Researcher: The surface this antibody Fv covers is a mostly helical patch of a bacterial acylphosphatase, where acidic side chains lie alongside a tryptophan, an arginine and histidines.

The target sequence is: MTVERKRAQIRIAGKVQGVFFRASAREQARARNLGGWVRNNPDGTVEAVLEGPADDVEEVVEWAHHGPKAAQVDDIDVQWMDPKGDVQTFEVRR

The starting Fv is: VH: EVKLEESGAELVRPGASVTLSCAASGYDFTKRAIHWVKQPPVGGLEWIGTLNAGAGLTAYNQNFKGRATLTADKSSSTAYMELRSLTSEDSAVYYCTRRAWLEHDGVDYLVIDYWGQGTSVTVSS VL: DIQMTQSPSSLSASLGGKVTITCQSSQDIKKKLGWYQHKPGKGPRLLIHYASTLLPDIPSRFSGSGSGRDYSFSISNLEPEDTATYYCLQERSRPLTFGAGTKLELK

Backbone model:
Amino acid sequence: MTVERKRAQIRIAGKVQGVFFRASAREQARARNLGGWVRNNPDGTVEAVLEGPADDVEEVVEWAHHGPKAAQVDDIDVQWMDPKGDVQTFEVRR
Amino acid sequence: EVKLEESGAELVRPGASVTLSCAASGYDFTKRAIHWVKQPPVGGLEWIGTLNAGAGLTAYNQNFKGRATLTADKSSSTAYMELRSLTSEDSAVYYCTRRAWLEHDGVDYLVIDYWGQGTSVTVSS
Amino acid sequence: DIQMTQSPSSLSASLGGKVTITCQSSQDIKKKLGWYQHKPGKGPRLLIHYASTLLPDIPSRFSGSGSGRDYSFSISNLEPEDTATYYCLQERSRPLTFGAGTKLELK
Repeated sequence: MTVERKRAQIRIAGKVQGVFFRASAREQARARNLGGWVRNNPDGTVEAVLEGPADDVEEVVEWAHHGPKAAQVDDIDVQWMDPKGDVQTFEVRR
Repeated sequence: EVKLEESGAELVRPGASVTLSCAASGYDFTKRAIHWVKQPPVGGLEWIGTLNAGAGLTAYNQNFKGRATLTADKSSSTAYMELRSLTSEDSAVYYCTRRAWLEHDGVDYLVIDYWGQGTSVTVSS
Repeated sequence: DIQMTQSPSSLSASLGGKVTITCQSSQDIKKKLGWYQHKPGKGPRLLIHYASTLLPDIPSRFSGSGSGRDYSFSISNLEPEDTATYYCLQERSRPLTFGAGTKLELK
């Protein structure tokens, strides 16, 4: 069986800043050894890139539809891309 | 209280189709995926597929692709599975299940955490 | 597809005793394994998730352990209500796959 790899770029709208979304996303991604990053955008959204085994990326993207308990996710934009190999760890960005 | 109430037993002819229903209550139907599982009279449990009504996503076991269709009605919080071109090998109990996020050490994992009572389908010769 | 090999297929045990059931996966499933109790006429009941974490209402005499490809499930202080079929389920990869089941009977 071949392990398929995927990359996702997501943007999450709603009550998603100031609710531990970035820290929680990092926990979900790091537990699955995904590469990428998460940040707060000036427009109030949270943006992330996730790369790794397809099942693991898909699970974190699915988690992002709900986020941590304090979050209220109104909308999520998901762009699937081919893996780039440019992210080895998962980090919170400014 | 979480409930998954499945439709009643079905007796159908070979070659026909059947649609099974699973009415969910006690949680936000759009925030948890429904999964369907087959239990034949002999043998083990087999995963059929998943529907996430909130995300509009489905996925199927290849063994059922082209014969099973998963749908939902959000207004009634009801999931449906249609099985087509039935044969005697489709005689089984069919479960709807819920897959939810459960925590272990601060990380959330998807887990099938609730099962309906099952719907018996008998395909008569 | 990830294959799950569950052993034994059946068990007979005495009240108050202990039994152990195993599941081996064909690939590393990263502890994404649940244990279910199934009684006739009902849907299966989740007992343990993530290989070892008991659900809140499940008695501590149920336990699970393992990692990688090798997982174990035990019931101690067996009670009459423990008569059931037990399944493991891997949730690492689609299709989700079950062990063949272990039928437990108490004498």

How does it sit on that patch?

Modeller: All structures and effects on binding here come from a prediction model, so they are plausible estimates rather than measurements. Numbering runs sequentially along each chain, without an antibody scheme. In heavy-chain CDR-H3, Trp101 rests against target Glu59, Glu62, Trp63 and His66, while Asp108 hydrogen-bonds to target Trp63. Light-chain Lys32 and Arg92 form salt bridges with the acidic surface.

Researcher: What happens with heavy-chain G106S and V107A plus light-chain R94N?

Modeller: The design ranks far lower than its parent, the starting Fv. In the parent, heavy-chain Gly106 grazes target Glu27 and Gln28, heavy-chain Val107 leans on target Ala31, and light-chain Arg94 brushes target Glu58. The mutant cannot be placed reliably, and no single mutation can be blamed.

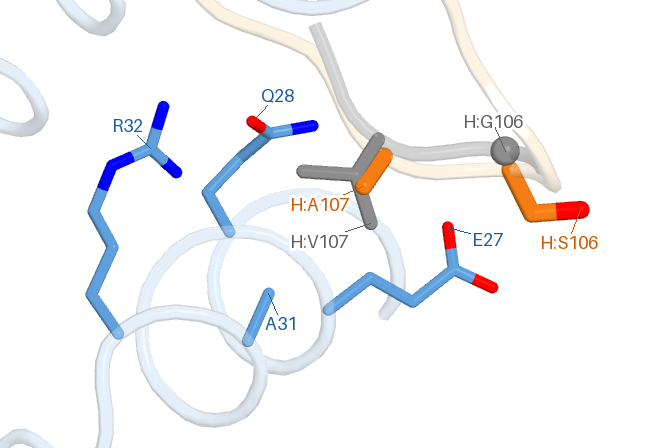
Heavy-chain V107A and G106S overlaid on the parent's pose, with old side chains gray, new ones orange, and target Glu27, Gln28, Ala31 and Arg32 blue. Dashes in these pictures mark polar contacts in a single prediction; the text counts only contacts that most of the models share.

Researcher: And heavy-chain Y109F with light-chain K30R and S93N?

Modeller: It is inferior by the score. Heavy-chain Phe109 and light-chain Asn93 turn glancing contacts into packing against target Arg32 and Asp55, respectively. Light-chain position 30, previously unengaged, now bonds to the backbone of target Arg32 and forms a salt bridge with Asp56. These gains do not explain the decline.

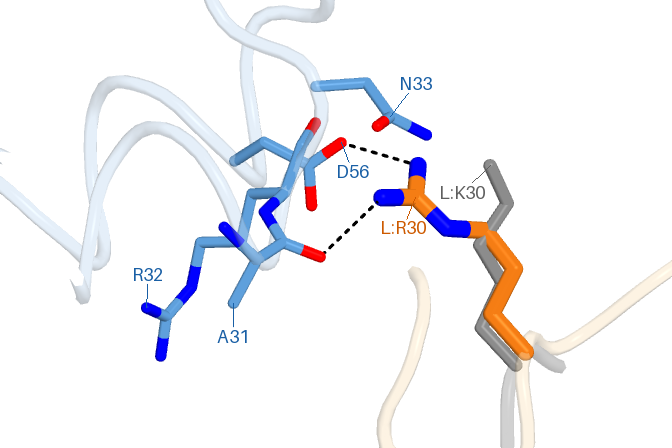
Light-chain K30R with target Ala31, Arg32, Asn33 and Asp56.

Researcher: What about heavy-chain G106E alone?

Modeller: It is predicted to impair binding severely. The glycine's faint contact with target Glu27 and Gln28 gives way to an uncertain pose. Glycine allows backbone shapes that other residues resist, so CDR-H3 may need it here, which would also fit the design containing serine.

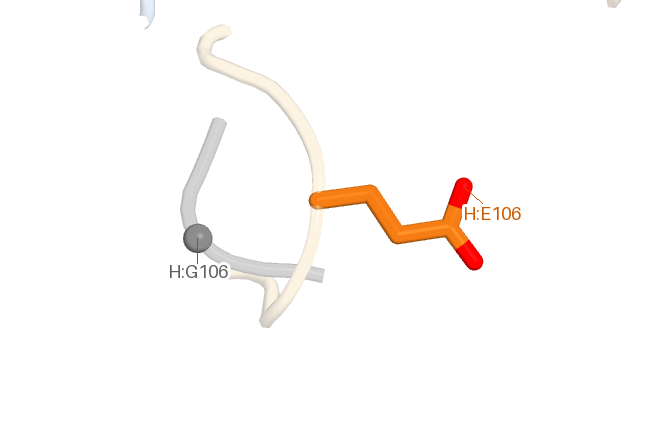
Heavy-chain G106E overlaid on the parent's pose, with no target residue near enough to draw.

Researcher: How does heavy-chain T30R fare?

Modeller: It ranks about level with the parent and is not kept. Neither threonine nor arginine makes lasting contact with the target from this CDR-H1 position.

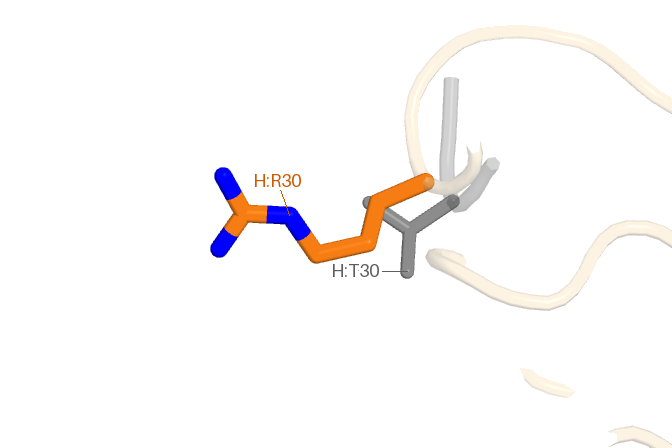
Heavy-chain T30R, with no target residue in drawing range.

Researcher: What does heavy-chain W101Y do?

Modeller: That design ranks far lower. Tryptophan's broad packing around target Trp63 is replaced by no dependable pose, so keeping an aromatic ring is apparently not enough.

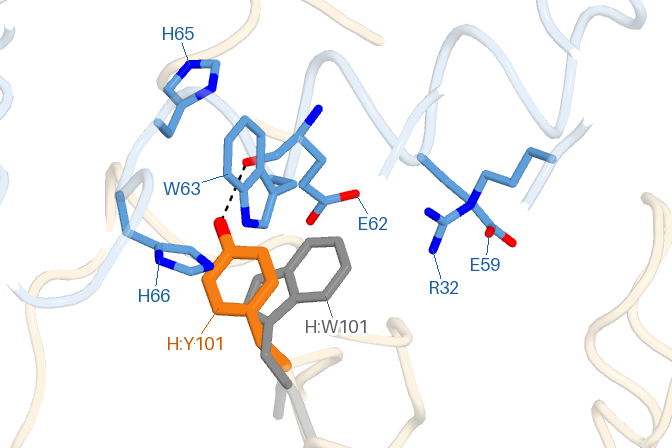
Heavy-chain W101Y with target Glu59, Glu62, Trp63, His65 and His66.

Researcher: And heavy-chain W101M?

Modeller: Predicted binding is essentially unchanged, and the starting Fv remains the parent. Of the tryptophan's partners, methionine keeps only target Trp63, while heavy-chain Leu110 gains packing against target Glu62. A flexible nonpolar side chain may adapt to this spot where tyrosine's rigid, hydroxyl-tipped ring cannot.

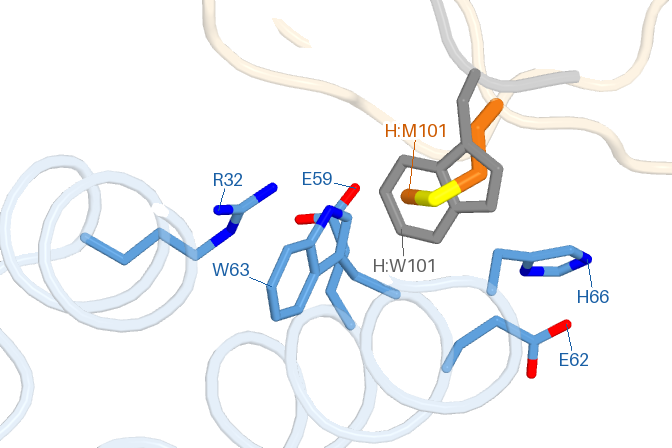
Heavy-chain W101M with target Glu59, Glu62, Trp63 and His66.

Researcher: What comes of heavy-chain D28T, A33R and G54R together?

Modeller: This design is superior by the score and becomes the parent. None of the replaced residues holds a steady contact. Now Arg33 in CDR-H1 forms a salt bridge with target Glu62, Arg54 in CDR-H2 just reaches target His65, and heavy-chain Thr28 stays unengaged. The new charge pair is a plausible contributor, but its effect is not isolated.

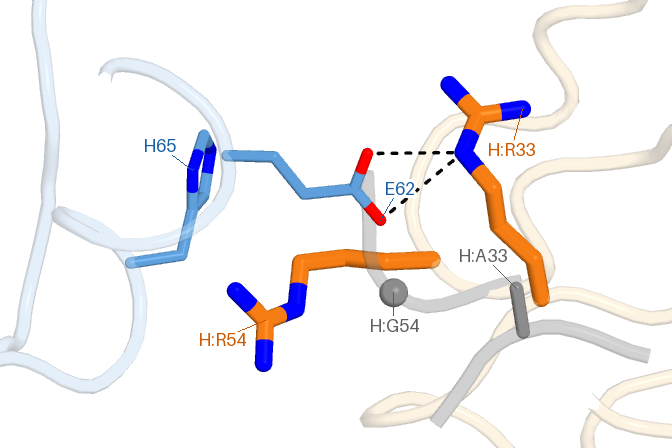
Heavy-chain A33R and G54R with target Glu62 and His65.

Researcher: On that parent, what about heavy-chain R32E?

Modeller: It ranks higher and is carried forward. Neither side chain steadily touches the target, but heavy-chain Arg54 gains a hydrogen bond to target His65, while heavy-chain Leu110 loses its backbone bond to target Glu59. The benefit may be indirect, perhaps from easing the crowding of positive charge between heavy-chain Lys31 and Arg33.

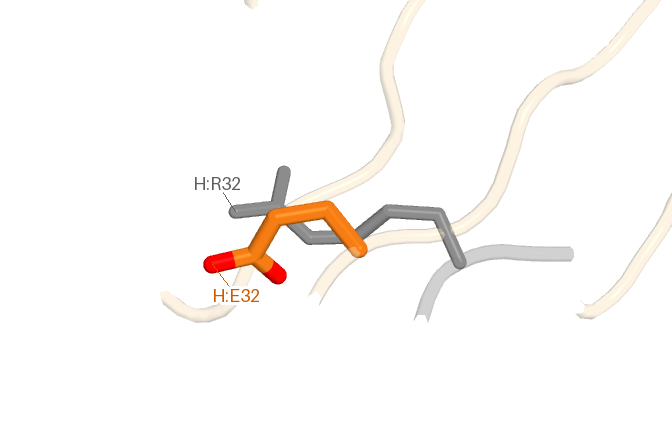
Heavy-chain R32E, with no target residue close enough to show.

Researcher: What does heavy-chain W101M do in this background?

Modeller: Here it is predicted to improve binding, and it joins the parent. Methionine nestles against target Glu62 and Trp63, giving up tryptophan's contacts with Glu59 and His66. Hydrogen bonds appear from heavy-chain Glu32 to target His66 and from heavy-chain Asp108 to target Gln28, and the heavy-chain Leu110 backbone bond returns. The slimmer residue may let the glutamate reach that histidine, which could explain why the same mutation is neutral in the starting Fv.

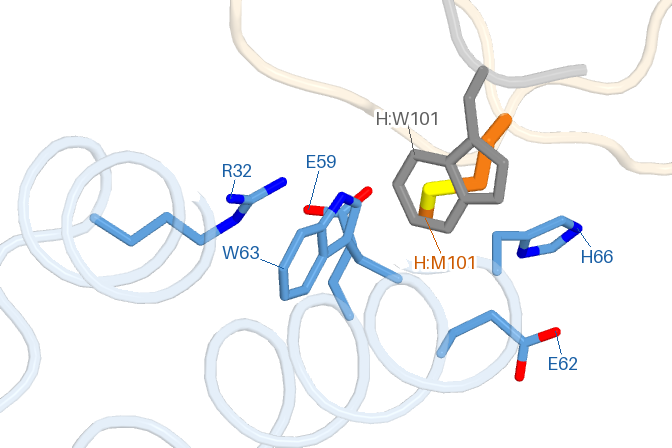
Heavy-chain W101M with target Arg32, Glu59, Glu62, Trp63 and His66.

Researcher: How about heavy-chain D108K?

Modeller: The design ranks lower. Lysine retains the backbone hydrogen bonds to target Gln28 and Arg32 and still lies against Trp63, but aspartate's side-chain bonds to Gln28 and Trp63 vanish. Light-chain Ser93 also loses a hydrogen bond to target Asp55. Tryptophan's ring NH is a donor, so the site probably suits an acceptor, which lysine's side chain is not.

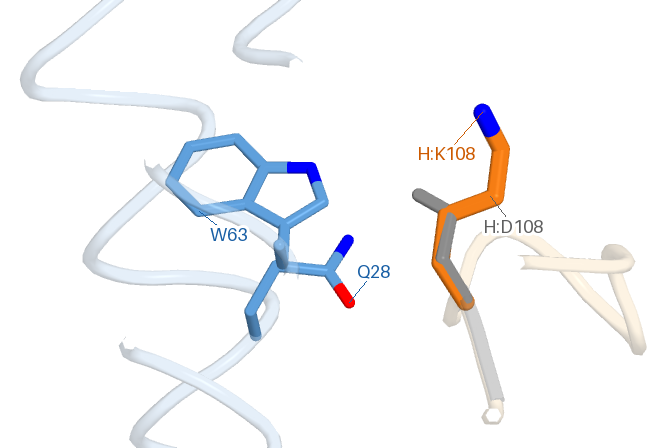
Heavy-chain D108K with target Gln28 and Trp63.

Researcher: And heavy-chain V107L and D108Q with light-chain Q27P?

Modeller: By the score, that combination is inferior. Heavy-chain Leu107 spreads from target Ala31 onto Glu27 and Gln28, but heavy-chain Gln108 lacks aspartate's side-chain hydrogen bonds. Proline gives up light-chain Gln27's contact with target Met1. Light-chain Lys32 and Ser93 also lose their links to target Asp56 and Asp55, respectively. The cost cannot be assigned to one mutation.

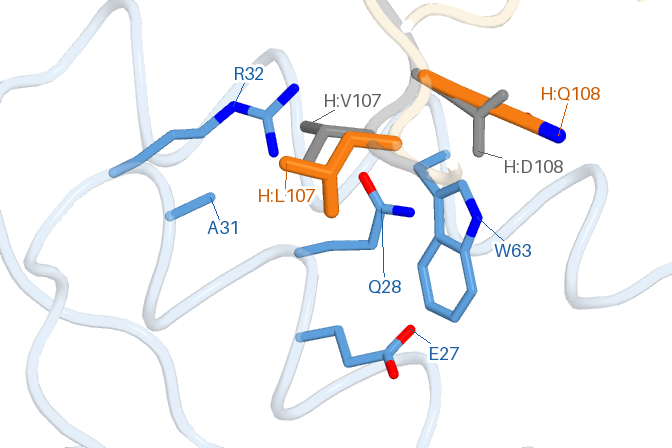
Heavy-chain D108Q and V107L with target Glu27, Gln28, Ala31, Arg32 and Trp63.

Researcher: What follows from light-chain K32Y?

Modeller: It is predicted to impair binding greatly. This CDR-L1 lysine forms salt bridges with target Asp56 and Glu59, despite sitting near the positive target Arg32. Tyrosine hydrogen-bonds to that arginine and rests on Glu59, but forfeits the bridges. Heavy-chain Met101 also leaves target Glu62, and heavy-chain Asp108 loses its side-chain bond to target Gln28. Pairing with the acids seems to matter more than relieving the repulsion.

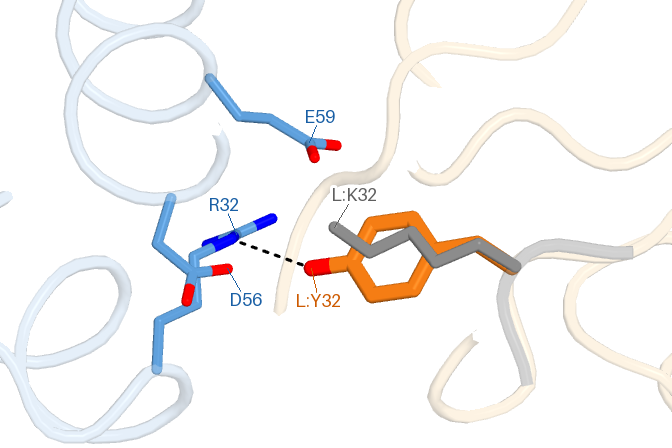
Light-chain K32Y with target Arg32, Asp56 and Glu59.

Researcher: What about heavy-chain E32Y?

Modeller: It ranks lower than the parent. Tyrosine lies against target His66 instead of hydrogen-bonding to it. Heavy-chain Arg33 gains packing against target Glu62 as heavy-chain Met101 loses it, and heavy-chain Arg54 bonds to the backbone of target Asp74. These additions apparently do not compensate for losing glutamate.

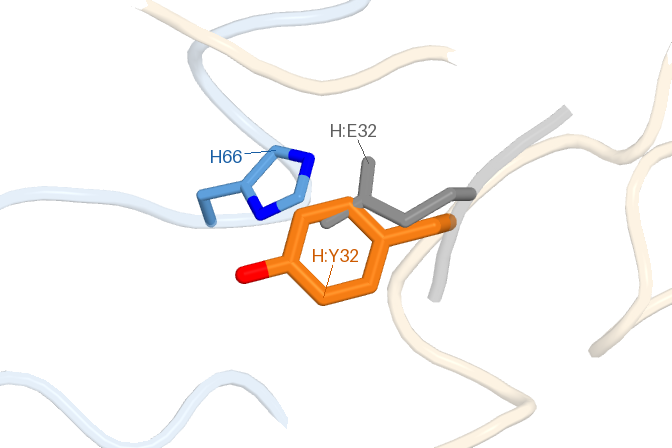
Heavy-chain E32Y with target His66.

Researcher: And heavy-chain E32M?

Modeller: This one is far inferior by the score. Methionine only skims target His66, with no hydrogen bond. Heavy-chain Arg33 again gains packing against target Glu62, but heavy-chain Asp108 loses its side-chain bond to target Gln28. Since glutamate outranks arginine, tyrosine and methionine, both its charge and its ability to accept a hydrogen bond may count.

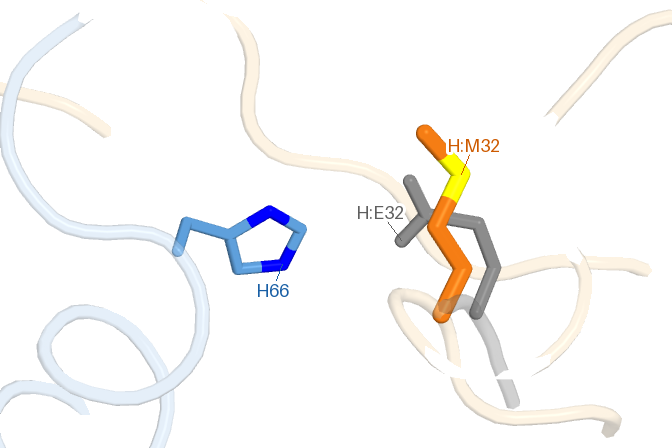
Heavy-chain E32M with target His66.

Researcher: How does heavy-chain D108V compare?

Modeller: It ranks far lower, so the parent stands. Valine keeps the backbone bonds and the packing but loses the side-chain bonds to target Gln28 and Trp63, and light-chain Ser93 releases target Asp55. Lysine shows the same losses, so contacts do not explain the steeper fall. Valine's branching near the backbone might strain the loop.

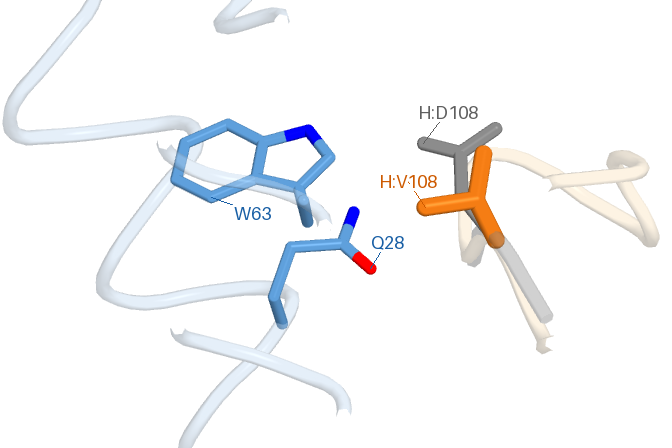
Heavy-chain D108V with target Gln28 and Trp63.

Researcher: Which design ranks highest overall?

Modeller: The one carrying heavy-chain D28T, R32E, A33R, G54R and W101M, with the light chain unchanged. It ranks far higher than the start, and its interface is predicted with confidence.

Its sequence is: VH: EVKLEESGAELVRPGASVTLSCAASGYTFTKERIHWVKQPPVGGLEWIGTLNARAGLTAYNQNFKGRATLTADKSSSTAYMELRSLTSEDSAVYYCTRRAMLEHDGVDYLVIDYWGQGTSVTVSS VL: DIQMTQSPSSLSASLGGKVTITCQSSQDIKKKLGWYQHKPGKGPRLLIHYASTLLPDIPSRFSGSGSGRDYSFSISNLEPEDTATYYCLQERSRPLTFGAGTKLELK

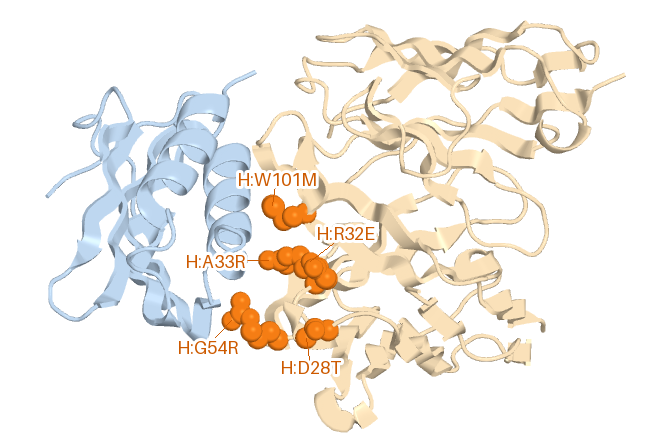
The final complex, with the target pale blue, the binder pale orange and side chains that differ from the start as orange spheres.

Researcher: What does this target want from a binder?

Modeller: The predictions favor positive side chains placed against its acids: light-chain Lys32 at target Asp56 and Glu59, light-chain Arg92 at target Asp56, and heavy-chain Arg33 at target Glu62. They also favor acidic hydrogen-bond acceptors, with heavy-chain Asp108 facing target Gln28 and Trp63 and heavy-chain Glu32 facing target His66. Once the neighboring loops carry their mutations, flexible heavy-chain Met101 is preferred against target Trp63. Heavy-chain Arg54 at target His65 and heavy-chain Val107, Tyr109 and Leu110 along the helices round out the modelled interface.

The predictions argue against replacing heavy-chain Gly106, putting tyrosine at heavy-chain position 101, or trading salt bridges and side-chain hydrogen bonds for packing alone.